Nanobody design against an archaeal CBS domain protein

The target is a CBS domain-containing protein from a Candidatus Bathyarchaeota archaeon.

Target sequence: MSEKSGSNSKHAGGLVEEIMNRNVLTIQDSASIGEAARLMRSRGVGCLIVKRGRDLHGIVTERDLVKALADDRLDTTVGEVASKPLVTIGPKNPISEAAKILASKGIRRLPVVEGEELTGILTSTDLLRYYAKLSKYTVKNIGP

The binder is a 112-residue nanobody, numbered sequentially along its chain rather than by an antibody scheme.

Starting sequence: EVQLVESGGGLVQAGGSLRLSCVASGIGANVDFMAWYRQPPGNERDWVATILFELTQYADSVKGRFTVSRDNAKNTLYLQMNSLEPEDTATYYCWDIIAQIWGQGTLVTVSS

Folding the sequences together gives this model.
């Protein structure tokens, strides 16, 4: 909340873990884009976190796969099309920090990691819903 | 520090249209993560619309009549208000979600 809104904040702001999607899946960087597409479809997810061995290496989205297909790159691996390096946030971080990262990096998805363990993913759509709902709760805390 | 200045308010007849502007300035200013609010006379401030990159969402009371847009080159957020009703009379504010700051507001009065 604005630093000039006066007394104690009326809404402390939420944590990433409160709004993140826990249905987040991984795929090895050596997998084909076809395998990625089938996994996304079968599991109902729009992105996968790309691993190299045990290392969280990058992220691949449906848009990345469509682009690769449009470029006639049927033999391309997930590792070749993934966005790297992976930008992450912790589950106990404020949602406002996640918003700053998404905005400053120009990205739409932010994997959530605690220690070295992938725990979820936060998207710009999740933020839109949160801030639209939060707006109704923070109406009384409007600055001058 | 980021500053927001709204403009474009005024008196308009019911059924009319008005376009509000919100110019963001200062180091790090942009209009990627923004919202519009309005405060009717004697009432609390109500949410109108939110825009996050290309995603938009509107309050039910304005859906279909109001459109949020922006011009990133000018760091300017717009609110196109069509089919205005007397109930739309309010001071309209833009809010920067990242910086968590408000503009000073611009008054819109819709006469019947």
């Amino acid at each position: 909340m604005s630093e000039k809104s006066g007394s104690n904040s009326k809404h402390a702001g939420g944590l990433v873990e409160e709004i993140m999607n826990r249905n987040v899946l991984t795929i090895q960087d050596s997998a084909s884009i076809g395998e990625a597409a089938r996994l996304m479809r079968s599991r109902g997810v729009g992105c996968l976190i790309v691993k190299r061995g045990r290392d969280l290496h990058g992220i691949v989205t449906e848009r990345d796969l469509v682009k690769a297909l449009a470029d006639d790159r049927l033999d391309t691996t997930v590792g070749e099309v993934a966005s790297k390096p992976l930008v992450t946030i912790g589950p106990k971080n404020p949602i406002s920090e996640a918003a700053k990262i998404l905005a400053s990096k120009g990205i739409r998805r932010l994997p959530v990691v605690e220690g070295e363990e992938l725990t979820g993913i936060l998207t710009s759509t999740d933020l839109l819903r949160y801030y639209a709902k939060l707006s109704k709760y923070t109406v009384k805390n409007i600055g001058p | 520090e980021v500053q927001l200045v709204e403009s474009g308010g005024g008196l308009v007849q019911a059924g009319g249209s008005l376009r509000l502007s919100c110019v963001a300035s200062g180091i790090g200013a942009n209009v990627d993560f923004m919202a519009w609010y309005r405060q009717p006379p004697g009432n609390e401030r109500d949410w109108v619309a939110t825009i996050l990159f290309e995603l938009t969402q509107y309050a039910d009371s304005v859906k279909g009549r109001f459109t949020v847009s922006r011009d990133n080159a000018k760091n300017t957020l717009y609110l196109q208000m069509n089919s205005l009703e007397p109930e739309d009379t309010a001071t309209y504010y833009c809010w920067d979600i990242i910086a968590q700051i408000w503009g000073q507001g611009t008054l819109v009065t819709v006469s019947s």

The site on the target includes helical residues within A99–A103 and S124–K140, and the loop segments G106–R108 and I142–P144. All structures and binding outcomes here are computed, not measured.

Each mutant is built from and compared with the template, the best design so far. Swaps are always in the binder. The first template is the starting design, which has no reliably predicted pose on the target.

1. The mutant combines L52→E and E54→D in CDR2 with I98→F in CDR3, none at a position with known contacts. What is the predicted effect of this added charge and aromatic bulk? Result: Unfavourable; predicted binding suffers. The mutant also lacks a dependable pose, so contacts cannot explain the decline.

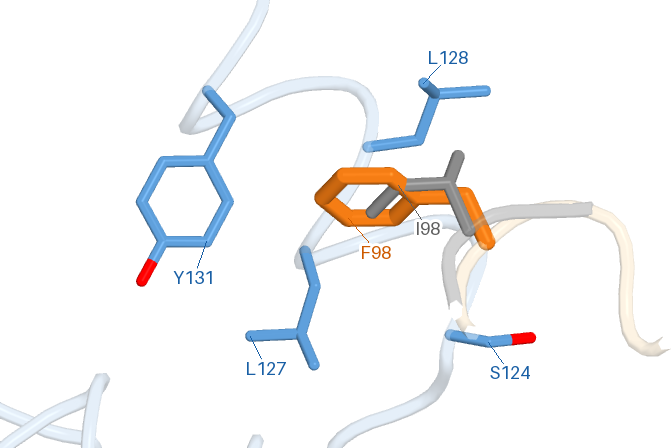
I98→F near target S124, L127, L128 and Y131, with the old binder overlaid on the new pose; in close-ups the old side chain is gray, the new one orange and the target blue. Each close-up shows one of several predicted models, with close polar atoms joined by dashes; the description keeps to bonds found in a majority of the models.

2. F33→D in CDR1, with F53→G and L55→T in CDR2, removes large hydrophobic side chains whose partners are unknown. Is this mutant predicted to be at least as good as the template? Result: No, it falls short. Its placement remains uncertain, though losing so much nonpolar surface may leave less to bury against the target.

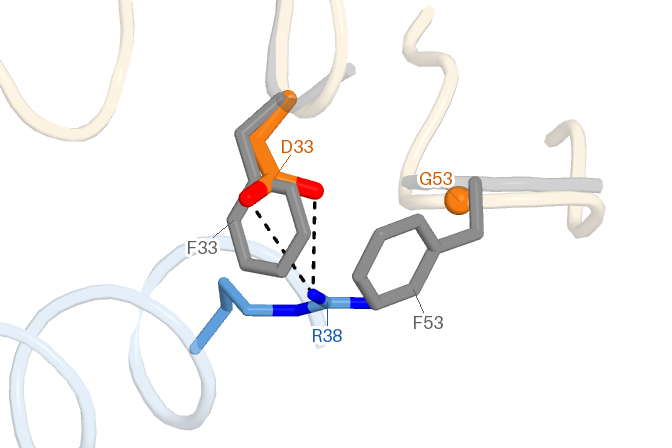
F33→D and F53→G with target R38, the old binder overlaid on the new pose.

3. In CDR2, E54→D shortens an acid and Q57→I replaces an amide with a branched hydrocarbon. Neither old residue has an established contact. Does predicted binding go down? Result: Yes, it goes down. No trustworthy pose emerges to show why, and the starting design remains the template.

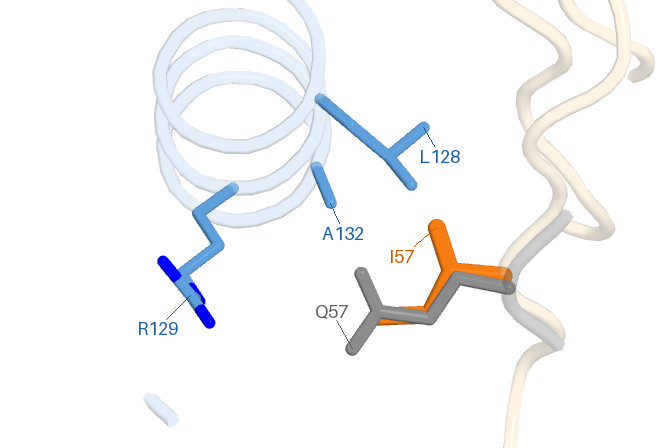
Q57→I beside target L128, R129 and A132.

4. L52→N, F53→I and L55→M reshape CDR2, still without known partners, making one position polar and removing a ring from the next. Is the binder predicted to be stickier? Result: No, less sticky. The model again cannot place it with confidence, so the cause stays open.

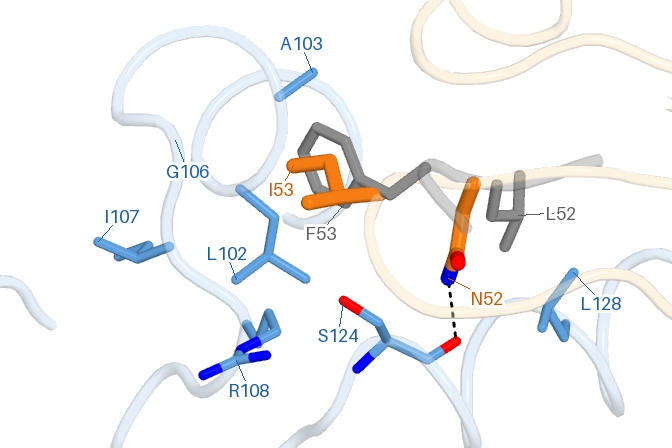
F53→I and L52→N among target L102, A103, I107, R108, S124 and L128.

5. Assume V31→I in CDR1 and I97→V and A99→E in CDR3, two small size changes and a new acid at positions with no assigned contacts. Is binding predicted to drop? Result: Yes, it is predicted to drop. The pose is still unresolved and offers no explanation.

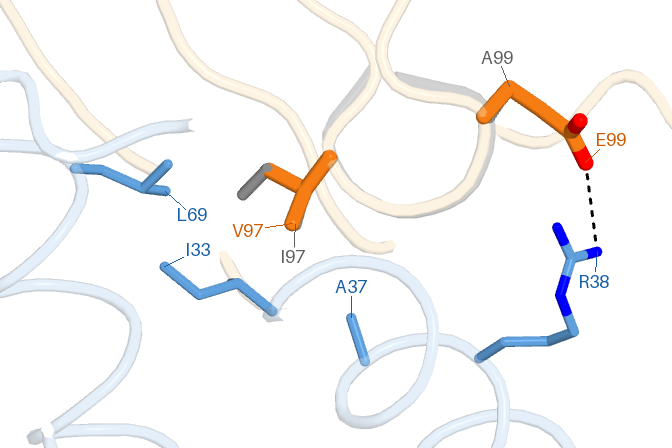
I97→V and A99→E with target I33, A37, R38 and L69, the old binder overlaid on the new pose.

6. N30→S in CDR1 joins L52→I and L55→E in CDR2, again with no old contacts to go on. How does predicted binding respond? Result: Favourably; it improves greatly, and a confident pose appears. Binder I52 rests on target L127 and L128, while binder E55 lies against target T125 and hydrogen-bonds to it. Binder S30 makes no lasting contact. A branched hydrophobe on leucines, beside an acid that can accept a hydroxyl's hydrogen bond, plausibly anchors CDR2, but no swap is tested alone. All three enter the template.

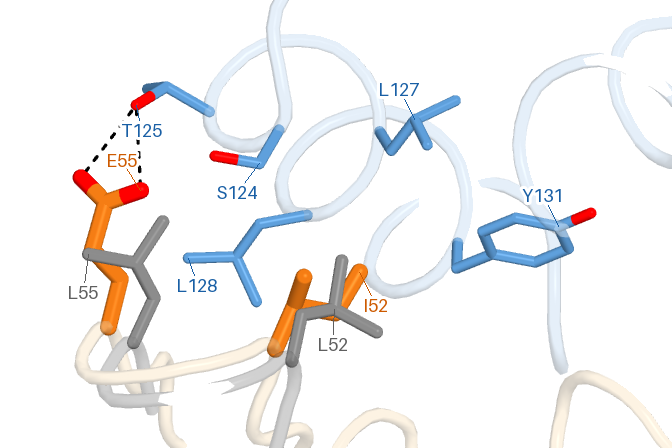
L52→I and L55→E beside target S124, T125, L127, L128 and Y131.

7. E55→T and T56→K alter neighbours in CDR2. Binder E55 hydrogen-bonds to target T125, and binder T56 only grazes target L128. Does the mutant's predicted binding reach the template's level? Result: No, it falls far short, and the pose becomes unreliable. Threonine may be too short to keep the hydrogen bond, and removing an acid while adding lysine may suit this arginine-bearing surface poorly.

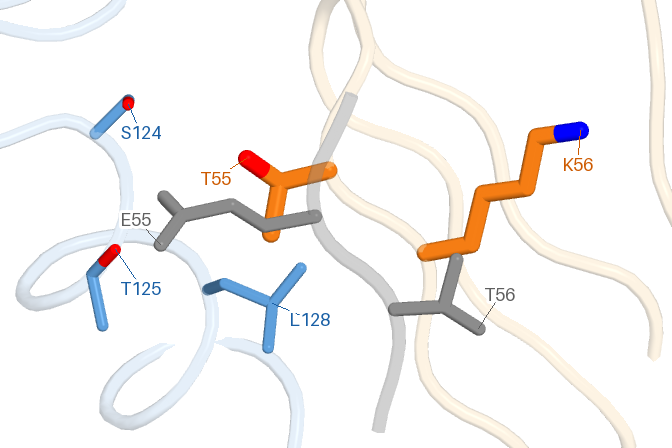
E55→T and T56→K near target S124, T125 and L128.

8. I52→V and F53→H change the middle of CDR2. Binder I52 touches target L127 and L128, and the F53 ring lies across target G106, I107, R108 and S124. Does predicted binding weaken? Result: Yes, it weakens, though the pose holds. Binder V52 touches target S124 and L128 but no longer L127. Binder H53 still meets target R108 and hydrogen-bonds to S124, but leaves G106 and I107. Binder W95 also loses target V139. The new hydrogen bond apparently does not repay the lost packing.

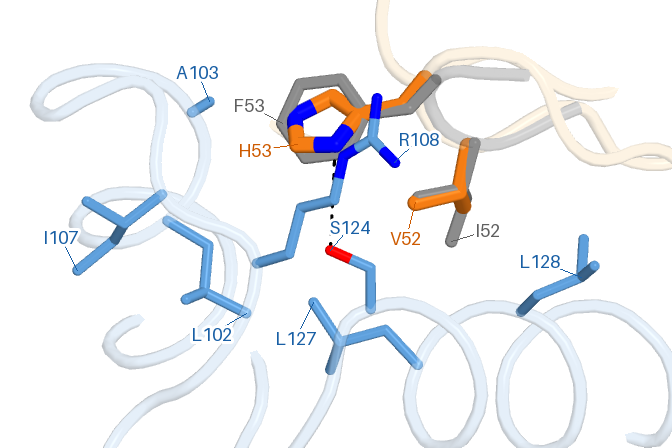
F53→H and I52→V among target I107, R108, S124, L127 and L128.

9. F33→L in CDR1 is paired with E55→T in CDR2. Binder F33 sits on target A99, L102 and A103, and binder E55 bonds to target T125. Does the model make this mutant stickier? Result: No, much less sticky, with no dependable pose. Leucine may cover the alanines less well than a flat ring. However, E55→T is shared with mutant 7, so it could account for much of both losses.

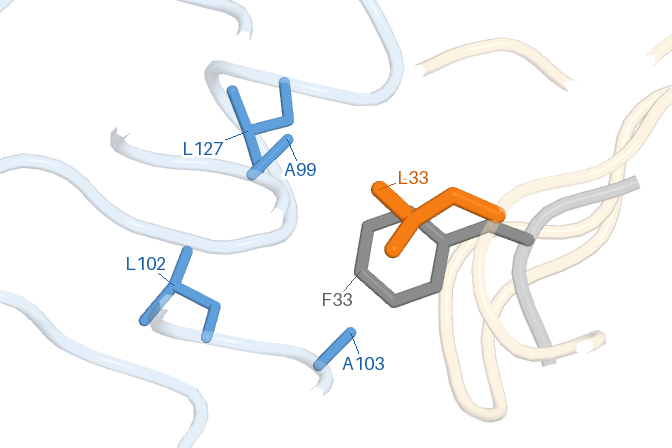
F33→L facing target A99, L102, A103 and L127.

10. Suppose T50→Y and F53→L are made in CDR2, and W95→D in CDR3. Binder T50 touches target L128, binder F53 covers target G106–R108 and S124, and binder W95 meets target V139. Is a drop in binding predicted? Result: Yes, a large one, and the binder has no clear placement. Crowding at 50, a missing ring at 53 and a charge facing valine are all possible causes.

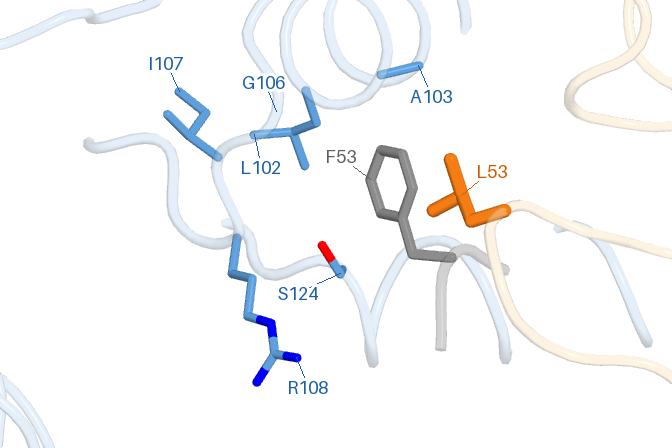
F53→L near target G106, I107, R108 and S124.

11. I52→Y in CDR2 comes with Q100→E in CDR3. Binder I52 nestles against target L127 and L128, whereas binder Q100 has no stable partner. What happens to predicted binding? Result: It suffers badly, and confidence in the pose is lost. Tyrosine is probably too bulky for the space by the leucines, although the added acid cannot be ruled out.

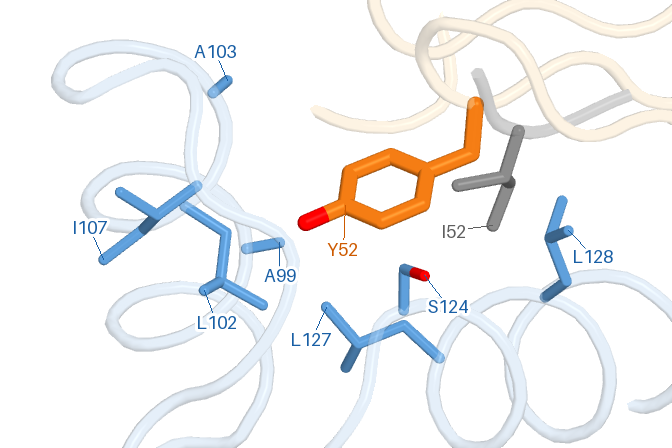
I52→Y among target L102, A103, I107, S124, L127 and L128.

12. Q57→V in CDR2 accompanies I98→D in CDR3. Binder Q57 lies on target L128 and A132, and binder I98 on target A99, K100 and A103. Is the mutant predicted to match the template or better it? Result: No, it falls well short and has no secure pose. Although target K100 is positive, aspartate would put a charge against alanines, which probably prefer a hydrophobe. The valine's share of the loss is unknown.

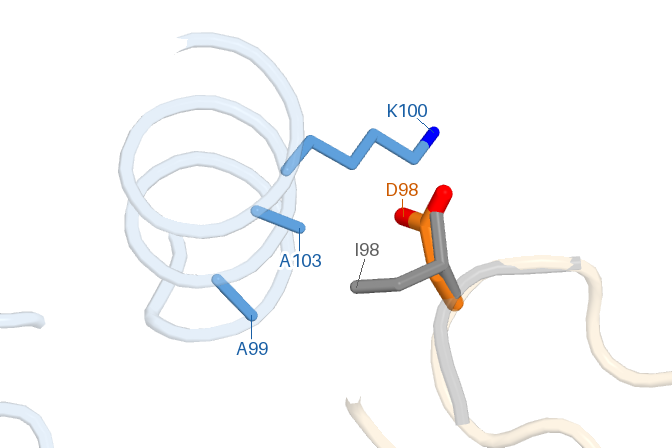
I98→D by target A99, K100 and A103, overlaid on the template's pose.

13. E54→D in CDR2 is combined with A99→N in CDR3. Binder E54 just brushes target R108, and the binder's own A99 has no persistent contact. Does computed binding go down? Result: No, it goes up instead. Binder D54 forms a salt bridge with target R108, N99 stays uninvolved, and E55 loses its packing on target T125. The shorter acid probably positions its charge better, though it is not tested alone. E54→D also appears in mutants 1 and 3, which have no settled pose to support such a bridge. Both swaps are kept.

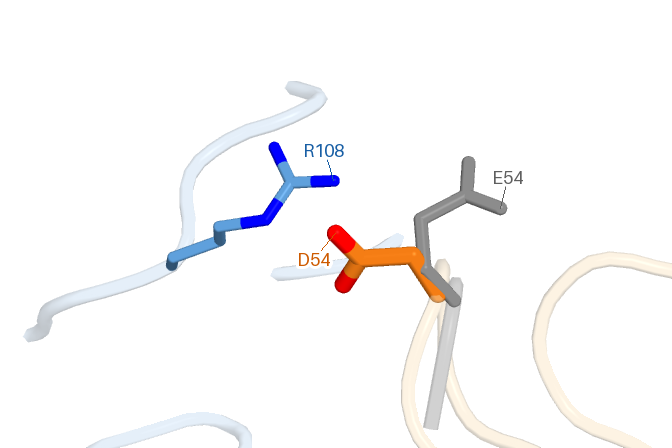
E54→D next to target R108.

14. The swaps are V31→T in CDR1 and Q57→I in CDR2. Binder V31 makes no steady contact, while Q57 touches target L128 and A132. Is the mutant stickier in the prediction? Result: Yes, stickier. Binder I57 keeps those partners and adds target R129, while T31 remains out of contact. Elsewhere, binder F33 gains target L127, and framework W102 gains target I142. Isoleucine likely suits this nonpolar helix face, but given mutant 3, perhaps only once CDR2 is seated. Both swaps join the template.

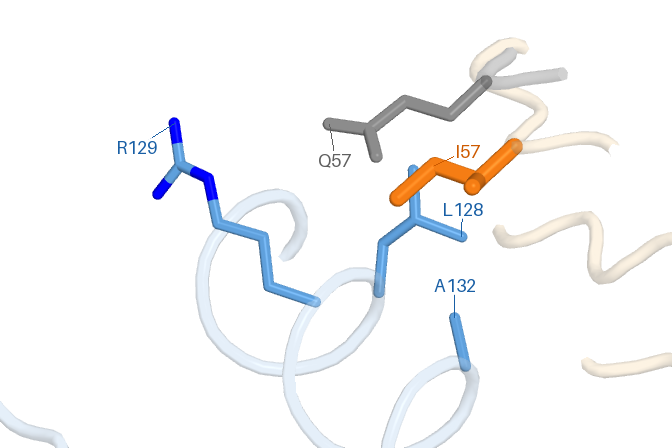
Q57→I against target L128, R129 and A132.

15. Take F33→Y in CDR1 and I52→R in CDR2. Binder F33 now touches target A99, A103 and L127, and binder I52 touches target L127 and L128. Is binding predicted to fall? Result: Yes, sharply, leaving no reliable pose. Burying a long, charged arginine against leucines is a likely cost, and the tyrosine hydroxyl may also lack a partner.

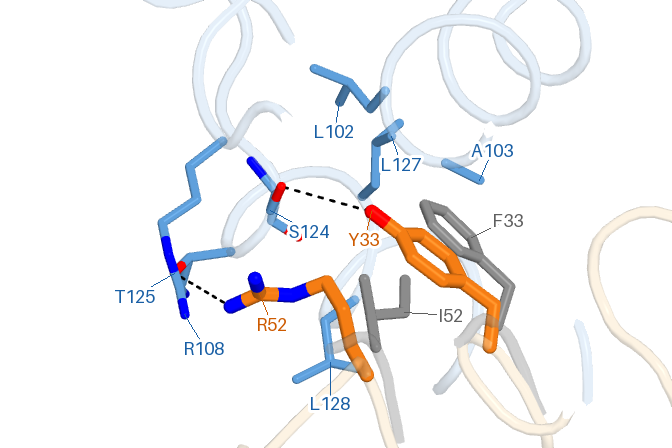
I52→R and F33→Y among target L102, A103, R108, L127 and L128.

16. D32→E lengthens a CDR1 acid with no regular target contact, and I57→W enlarges the CDR2 residue lying on target L128, R129 and A132. How is binding expected to change? Result: Unfavourably; predicted binding suffers greatly and the pose turns uncertain. Tryptophan may not fit where isoleucine does, though the change at 32 could also disturb CDR1.

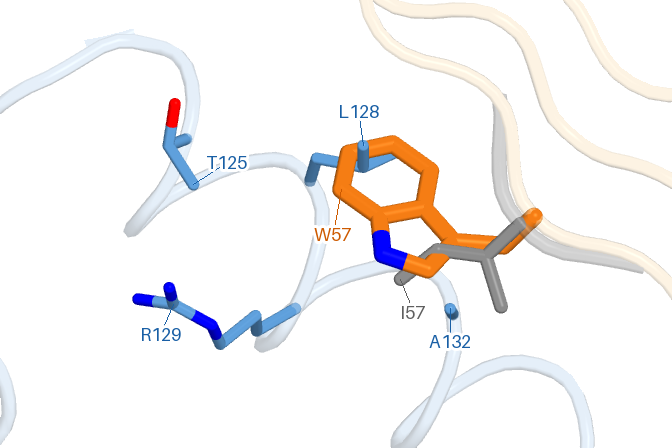
I57→W by target T125, L128, R129 and A132, overlaid on the template's pose.

17. I51→M in CDR2 goes with W95→Y in CDR3. Binder I51 skims target L128, and binder W95 now leans on target I142. Is predicted binding at least as good as the template's? Result: Yes, it roughly matches it. Binder M51 still only skims target L128, and Y95 holds no steady contact. Framework R45 gains a hydrogen bond to the backbone of target I142, while binder R70 comes near the like-charged target R108. These changes may offset one another. The template is unchanged.

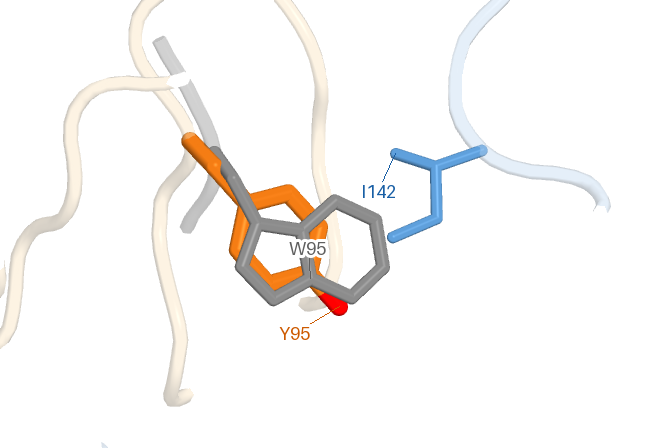
W95→Y near target I142.

The best design overall is mutant 14, carrying N30→S, V31→T, L52→I, E54→D, L55→E, Q57→I and A99→N. It has a confident modelled interface and far better predicted binding than the start.

Final sequence: EVQLVESGGGLVQAGGSLRLSCVASGIGASTDFMAWYRQPPGNERDWVATIIFDETIYADSVKGRFTVSRDNAKNTLYLQMNSLEPEDTATYYCWDIINQIWGQGTLVTVSS

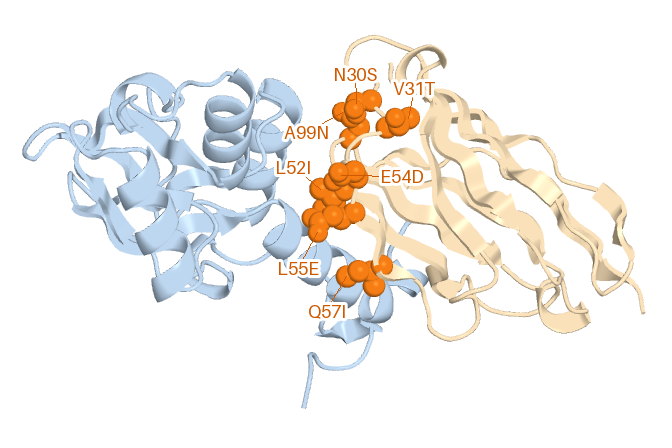
The final complex, with the target pale blue, the binder pale orange and side chains that differ from the start as orange spheres.

What does this target want from a binder? The predictions favor close nonpolar packing around target L127, L128 and A132, supplied by binder I52, I57 and T50. They favor phenylalanine at binder 53, across target G106–R108 and S124, and F33 and I98 over target A99 and A103. Beside these, they favor acids: binder D54 for a salt bridge to target R108, and E55 for a hydrogen bond to target T125.

The rest of the modelled interface is largely untested. Binder I97 meets target Y131, and framework Y37, R45, W47 and W102 spread along target A132–P144, with Y37 hydrogen-bonding to S135. Binder W95 touches target I142 but appears replaceable by tyrosine.

The predictions argue against charge at binder 52 or 98, large rings at 50, 52 or 57, replacing F33 or F53, and threonine at 55. Because every mutant combines swaps, these single-position preferences remain inferences. They also seem to depend on context: D54 and I57 accompany predicted gains only in a binder that already has a settled pose.